The target is a STAS/SEC14 domain-containing protein from Leptospira.

Target sequence: MSWFKIEGQKVFYANYRGLDGEQMIERLDEIIQIYRLEPEKFYSLIDFTNSFLSEEYISEMMNGEITALRKQKIIKTAVIGLNFAKVAILEVYKVLNGDEKFKLFDTKEEALEWLTSEIKKRTS

Starting nanobody (VHH) binder, numbered sequentially along the chain: QVQLVESGGALVQPGGSLRLSCAASGFPSNSGIMSWYRQAPGKEREWVAMIIGLGDKTSYEDSVKGRFTISRDDARNTVYLQMNSLKPEDTAVYYCARITFVDREANLYWGQGTQVTVSS

Folding the sequences together gives this model.
């Protein structure tokens, strides 16, 4: 998990790569604490590559406090590594984050290109 | 052999009610994410409602909130969609969907659909 910048704007890399079901829950808890401490809005890149999205993880993501915090703090979200059950998970994220705030990509490169474009639109 | 079978679709007048059922068979567990989707003529399939077995958490698409209720009966391995105050824009084929979580894999299954028509 780390912060980086695109065109001077903060982007949070939510790294779930290779995590099992329990590790996914622990990582979510860590990420939410980071969101609480961040005073300004930011962009996000979520990486689910080779991770296990469990029923427990999805249930936690639907938590009202967590949902409200994401709506308050995050400008746009790019997601990679979500390759199965994609339709159902995408709809959950769309409902929780708003349609225009959230997009899935096949590659990290495509996700970063999209985030760059969205940042330029907002800062031009 | 895993199956989801929807039933209960019908022709109703605006303001009417219907209850859709989704009977599941052949699944190794009653846990998972159960959802309803719908597809109106000429449109893409869209999500309507979801129930997660763990803690029975539910969520609804904005246009159906307060009118539709998703529920489940574990003894019958059946998921329901109670639809009240139906409107013409609710006309669609309604699909049941289930995501199972087995052996570090998630699998998505679909039913065949049931037609709901709301017409005056």

All structures and outcomes described here are computed predictions, and none has been measured in an experiment.

The first mutant carries I52S in CDR2 of the binder, where isoleucine packs against target E55, I58, S59 and M62. It ranks lower than the starting design, which remains the baseline. No reliable pose is obtained, but serine is probably too small and polar to cover this partly hydrophobic patch.

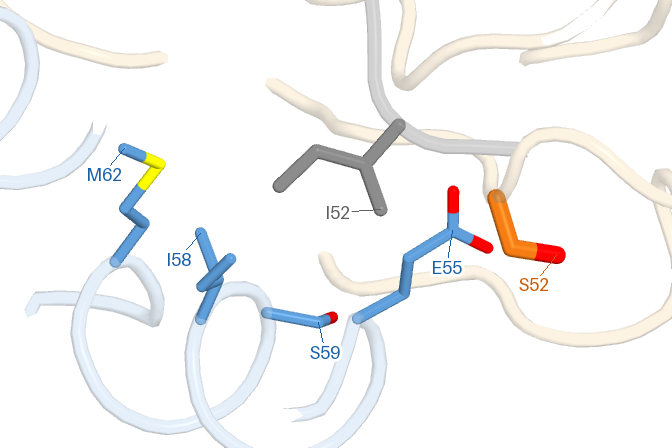
Binder mutation I52S, with the old side chain in gray, the new one in orange, and target E55, I58, S59 and M62 in blue. Throughout, dashed lines are the polar contacts of just the one model drawn; only those that persist from model to model count as bonds in the text.

K57Y replaces a CDR2 lysine that lies against target S59 and hydrogen bonds to its backbone. The predicted effect is negative. The mutant's contacts are uncertain, though a rigid aromatic ring may be unable to reproduce the hydrogen bond made by the flexible lysine.

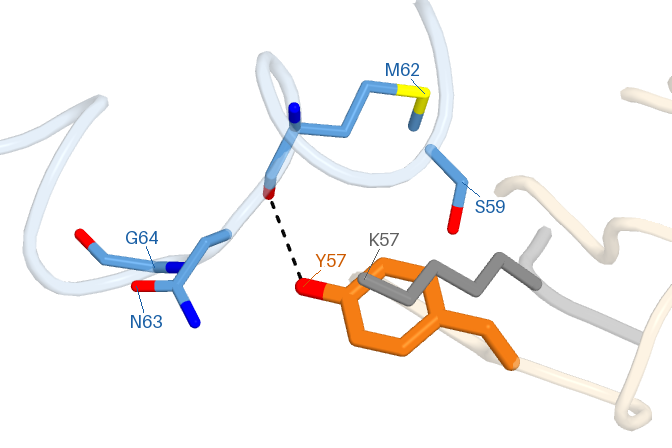
Binder mutation K57Y beside target S59, M62, N63 and G64.

I52M and L108I are introduced together. Binder I52 covers target E55, I58, S59 and M62, while L108 in CDR3 only grazes target V87. The pair comes out behind in the prediction and cannot be placed with confidence. Both mutations preserve hydrophobic character, and the loss cannot be assigned to either one.

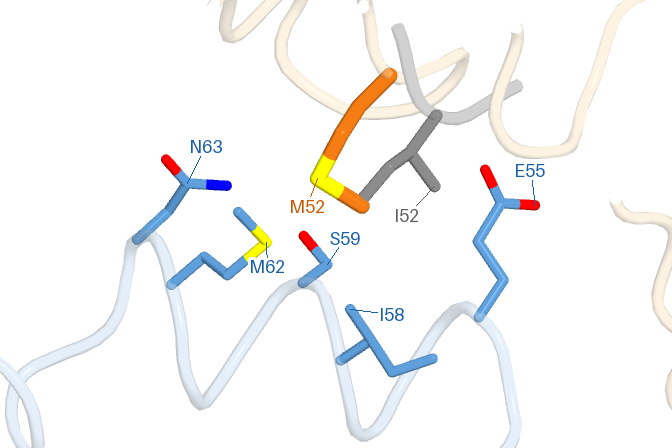
Binder mutation I52M with target E55, I58, S59, M62 and N63.

I99V shortens a CDR3 side chain that rests on target A88. This mutant is inferior by the score. Its binding geometry is unresolved, but valine is one carbon smaller than isoleucine, so reach toward the target helix may matter here.

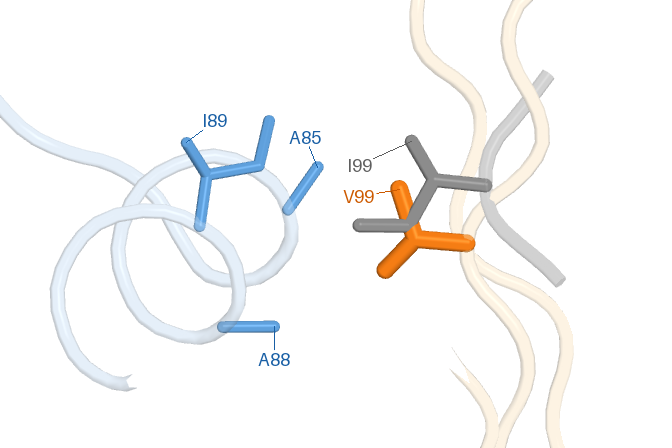
Binder mutation I99V near target A85, A88 and I89.

The next mutant combines I52L, at the contact with target E55, I58, S59 and M62, and R104G, which removes a CDR3 side chain lying against target F52. It ranks higher and becomes the baseline. Binder L52 keeps the same partners, G104 forms a backbone-to-backbone hydrogen bond with target L53, and binder K57 gains a hydrogen bond to target S59. Glycine may let CDR3 approach the target loop more closely, although the two mutations are not tested separately.

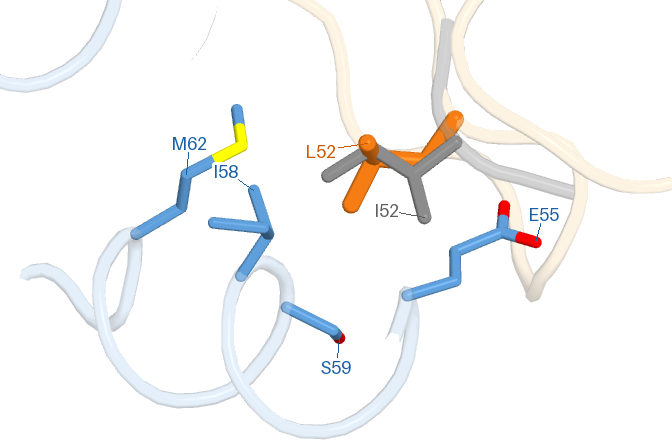
Binder mutation I52L among target E55, I58, S59 and M62.

In the new baseline, F101 of CDR3 contacts target L53, S54, E55 and I89. The mutation F101H is predicted to be strongly harmful, and no dependable complex emerges. Histidine retains a ring but is smaller and more polar, which probably suits the leucine and isoleucine of this surface poorly.

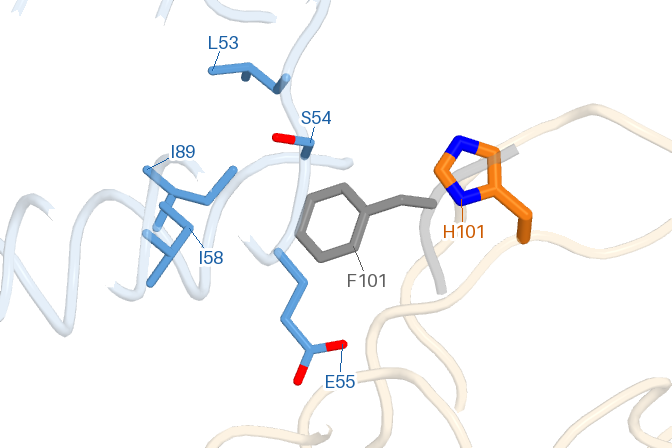
Binder mutation F101H, laid onto the baseline pose, with target L53, S54, E55, I58 and I89.

G53A adds a methyl group to a CDR2 glycine whose backbone hydrogen bonds to target E55. The mutant ranks far lower. Its placement is too uncertain to show the cause, but the loop may need a backbone conformation or a close approach that glycine allows most easily.

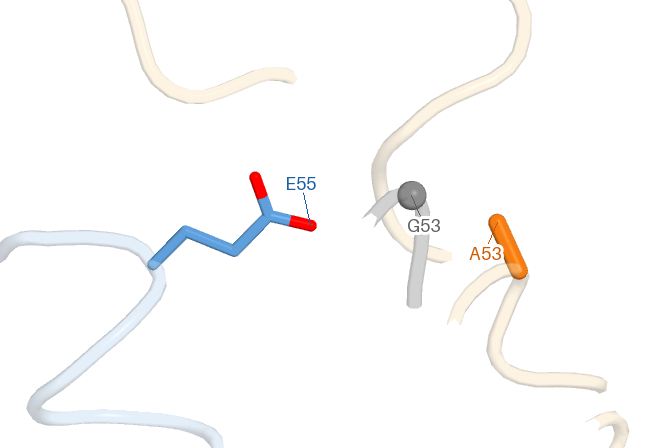
Binder mutation G53A next to target E55.

A106N puts an amide on a CDR3 residue that makes only marginal contact with target A85 and K86. The predicted effect is positive, and the mutation is carried forward. N106 packs against target F52 and L53, hydrogen bonds to the L53 backbone, and uses its own backbone to bond with target N83. Binder F101 gains contact with target F52 and I58, and binder L108 with target A85. In exchange, binder G32 loses its hydrogen bond to target E55, and binder L52 no longer packs against target E55 and I58. Firmer anchoring of CDR3 appears to outweigh these losses.

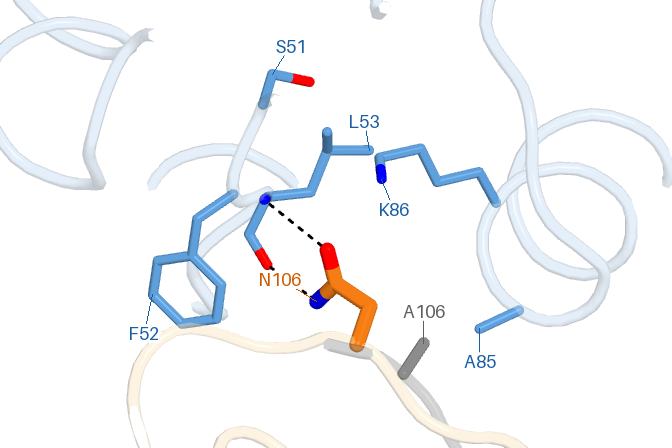
Binder mutation A106N with target S51, F52, L53, A85 and K86.

L54Y alters a CDR2 leucine that touches target E55 and E56 and bonds to E55 through its backbone. The mutant is superior by the score and becomes the baseline. Tyrosine only brushes target E55 in this model, so the contacts do not explain the gain.

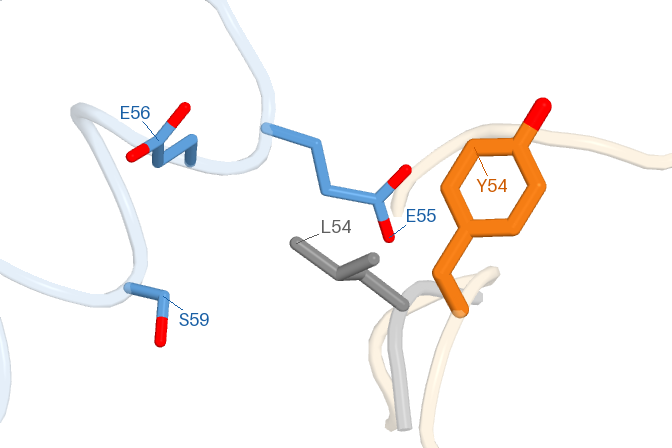
Binder mutation L54Y beside target E55, E56 and S59.

N106I replaces the asparagine that lies against target F52 and L53 and hydrogen bonds to L53 and N83. It comes out far behind in the prediction, without a trustworthy pose. Isoleucine has no side-chain hydrogen bond donor, so losing the link to the target backbone is a likely cause.

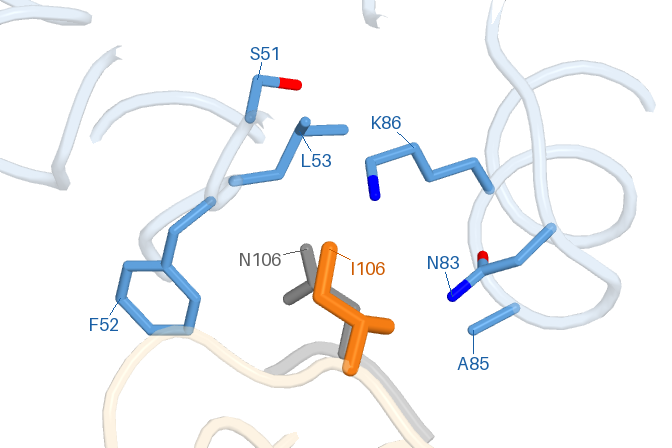
Binder mutation N106I, laid onto the baseline pose, with target S51, F52, L53, N83, A85 and K86.

E105T and N106F change adjacent CDR3 residues. Binder E105 scarcely reaches target F52, whereas N106 engages target F52, L53 and N83. The predicted effect is strongly negative, and the new contacts cannot be established. Phenylalanine is bulky and lacks the amide, so the result agrees with N106I, although E105T may also contribute.

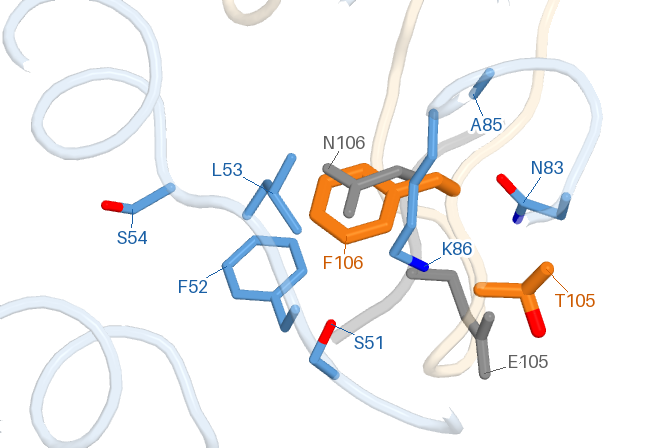
Binder mutations N106F and E105T, laid onto the baseline pose, near target F52, L53, N83 and their neighbors.

D56N removes the charge from a CDR2 residue that has no consistent contact with the target. The mutation is predicted to be harmless, ranking about level with the baseline, and is not carried forward. Asparagine also finds no stable partner, which suggests that this charge matters little to the interface.

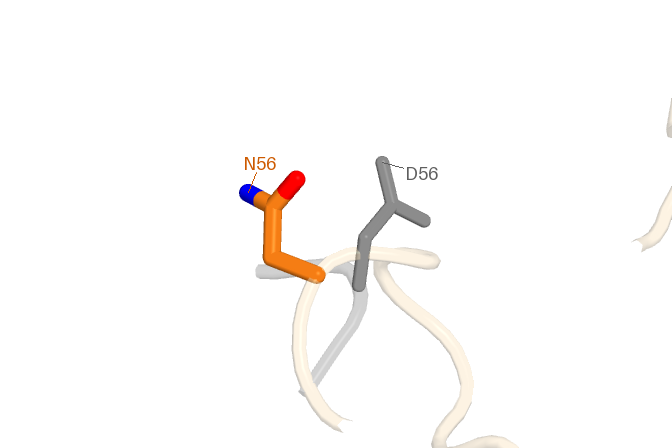
Binder mutation D56N, with no target residue close enough to be drawn.

L52M changes a CDR2 leucine that now packs only against target S59. This mutant comes out ahead in the prediction and is the new baseline. Methionine keeps that contact and recovers target E55 and I58, probably because its longer, unbranched chain can adapt to the helix surface. The earlier mutant with M52 also carried L108I and lacked the mutations retained since, and either difference could account for its lower rank.

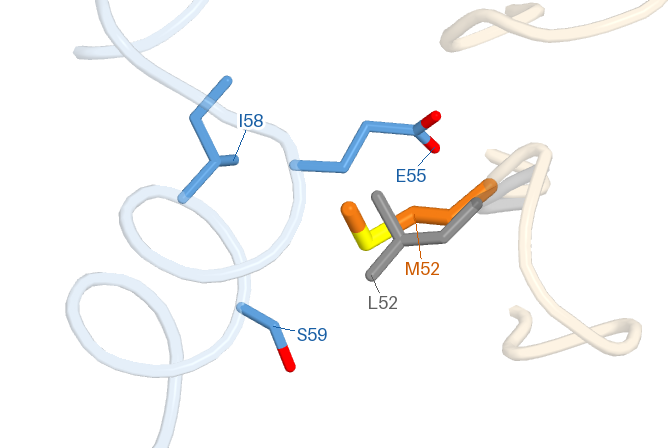
Binder mutation L52M against target E55, I58 and S59.

G104L is paired with N106I in CDR3. Binder G104 now has only a glancing contact with target F52, while N106 still holds target F52, L53 and N83. The mutant is far inferior by the score and has no well-defined pose. N106I alone already causes a large drop, so little can be concluded about leucine at position 104.

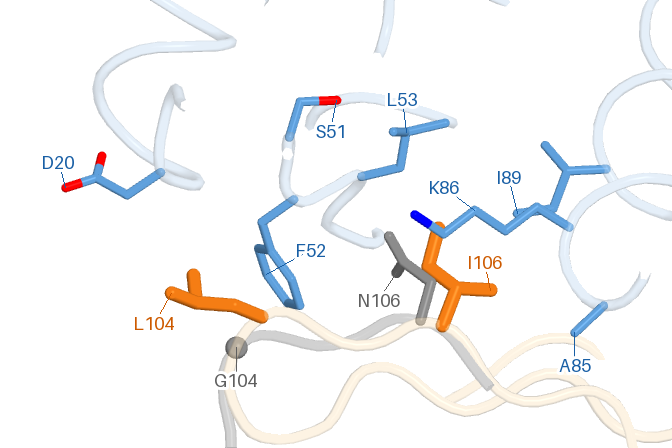
Binder mutations N106I and G104L with target F52, L53, A85, K86 and other nearby residues.

M52N and L108K make two hydrophobic binder positions polar. M52 lies along target E55, I58 and S59, and L108 rests on target F84 and A85. Together the mutations are predicted to be very harmful. No reliable arrangement is found, but a short amide may cover target I58 poorly, and a charged lysine may be unsuited to F84 and A85. Their separate effects are unknown.

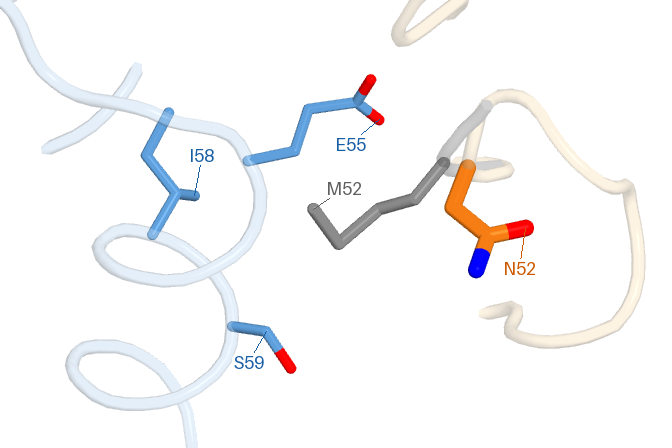
Binder mutation M52N, laid onto the baseline pose, with target E55, I58 and S59.

G53L places a large side chain on the CDR2 glycine that bonds through its backbone to target E55. The mutant ranks lower. The new leucine makes no persistent target contact, the hydrogen bond disappears, and binder Y54 loses the packing against E55 that it has in the baseline. As with G53A, a side chain here seems to disturb the fit of the loop, although the penalty does not simply grow with size.

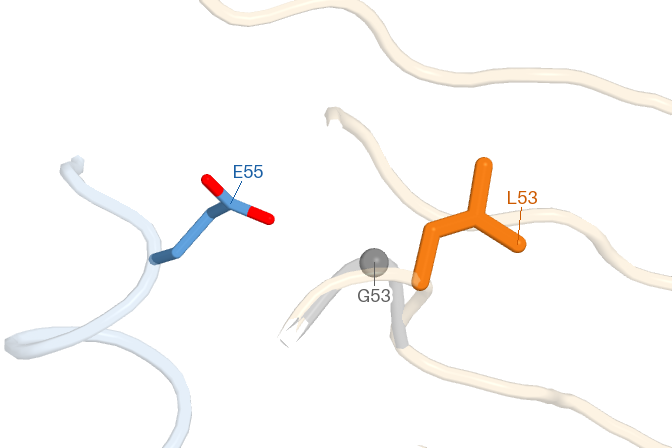
Binder mutation G53L next to target E55.

M52I is combined with I99V. In the baseline, binder M52 contacts target E55, I58 and S59, and binder I99 contacts target I89. The predicted effect is negative and large. I52 retains only E55, and binder Y54 loses its packing against that residue. V99 still reaches target I89, which binder I33 now touches as well. Reduced coverage by CDR2 is a plausible cause, but I99V is unfavorable alone in the starting design and may share responsibility.

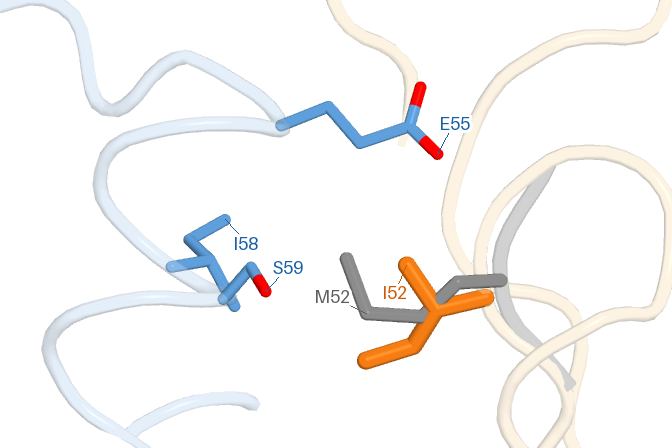
Binder mutation M52I beside target E55, I58 and S59.

S59D introduces a negative charge at the binder's own S59, a CDR2 residue that sits against target L96. This mutant is inferior by the score. Aspartate keeps the contact, so the cost may come from partly burying a carboxylate beside a hydrophobic side chain.

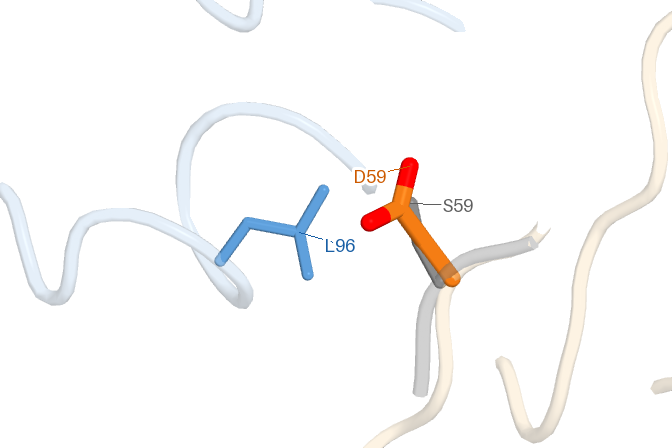
Binder mutation S59D against target L96.

The best design overall is the baseline established by L52M. It differs from the starting design by I52M, L54Y, R104G and A106N, ranks far higher, and has a confidently predicted interface.

Final sequence: QVQLVESGGALVQPGGSLRLSCAASGFPSNSGIMSWYRQAPGKEREWVAMIMGYGDKTSYEDSVKGRFTISRDDARNTVYLQMNSLKPEDTAVYYCARITFVDGENNLYWGQGTQVTVSS

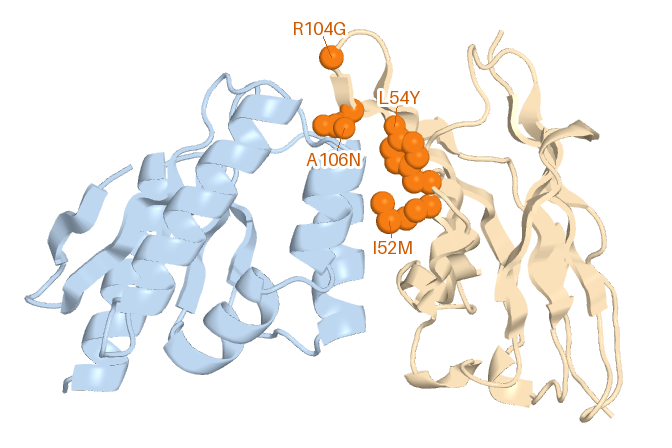
The whole final complex, with the target in pale blue, the binder in pale orange, and the side chains that differ from the start as orange spheres.

The predictions favor a binder that covers the target's hydrophobic helix surfaces and hydrogen bonds to the neighboring loops. In CDR3, this means asparagine at 106 to engage target F52, L53 and N83, and phenylalanine at 101 to pack against target F52 through E55 and I58. Isoleucine is preferred to valine at 99, opposite target I89, and leucine at 108 covers target F84 and A85. Glycine at 104 belongs to the favored combination, though its own contribution is not isolated.

In CDR2, the predictions favor a long, flexible hydrophobic residue at 52, glycine at 53 for the backbone bond to target E55, lysine at 57 to bond with target S59, and uncharged serine at 59 beside target L96. Tyrosine is preferred to leucine at 54 for reasons the contacts do not reveal. Binder I33 on target I58, and binder W47, M50 and E61 on the patch formed by target V92, V95 and L96, complete the modelled interface but are not varied.

The changes predicted to be worth avoiding are a side chain at binder position 53, a hydrophobic replacement at 106, histidine at 101, a short polar residue at 52, tyrosine at 57 and a negative charge at 59.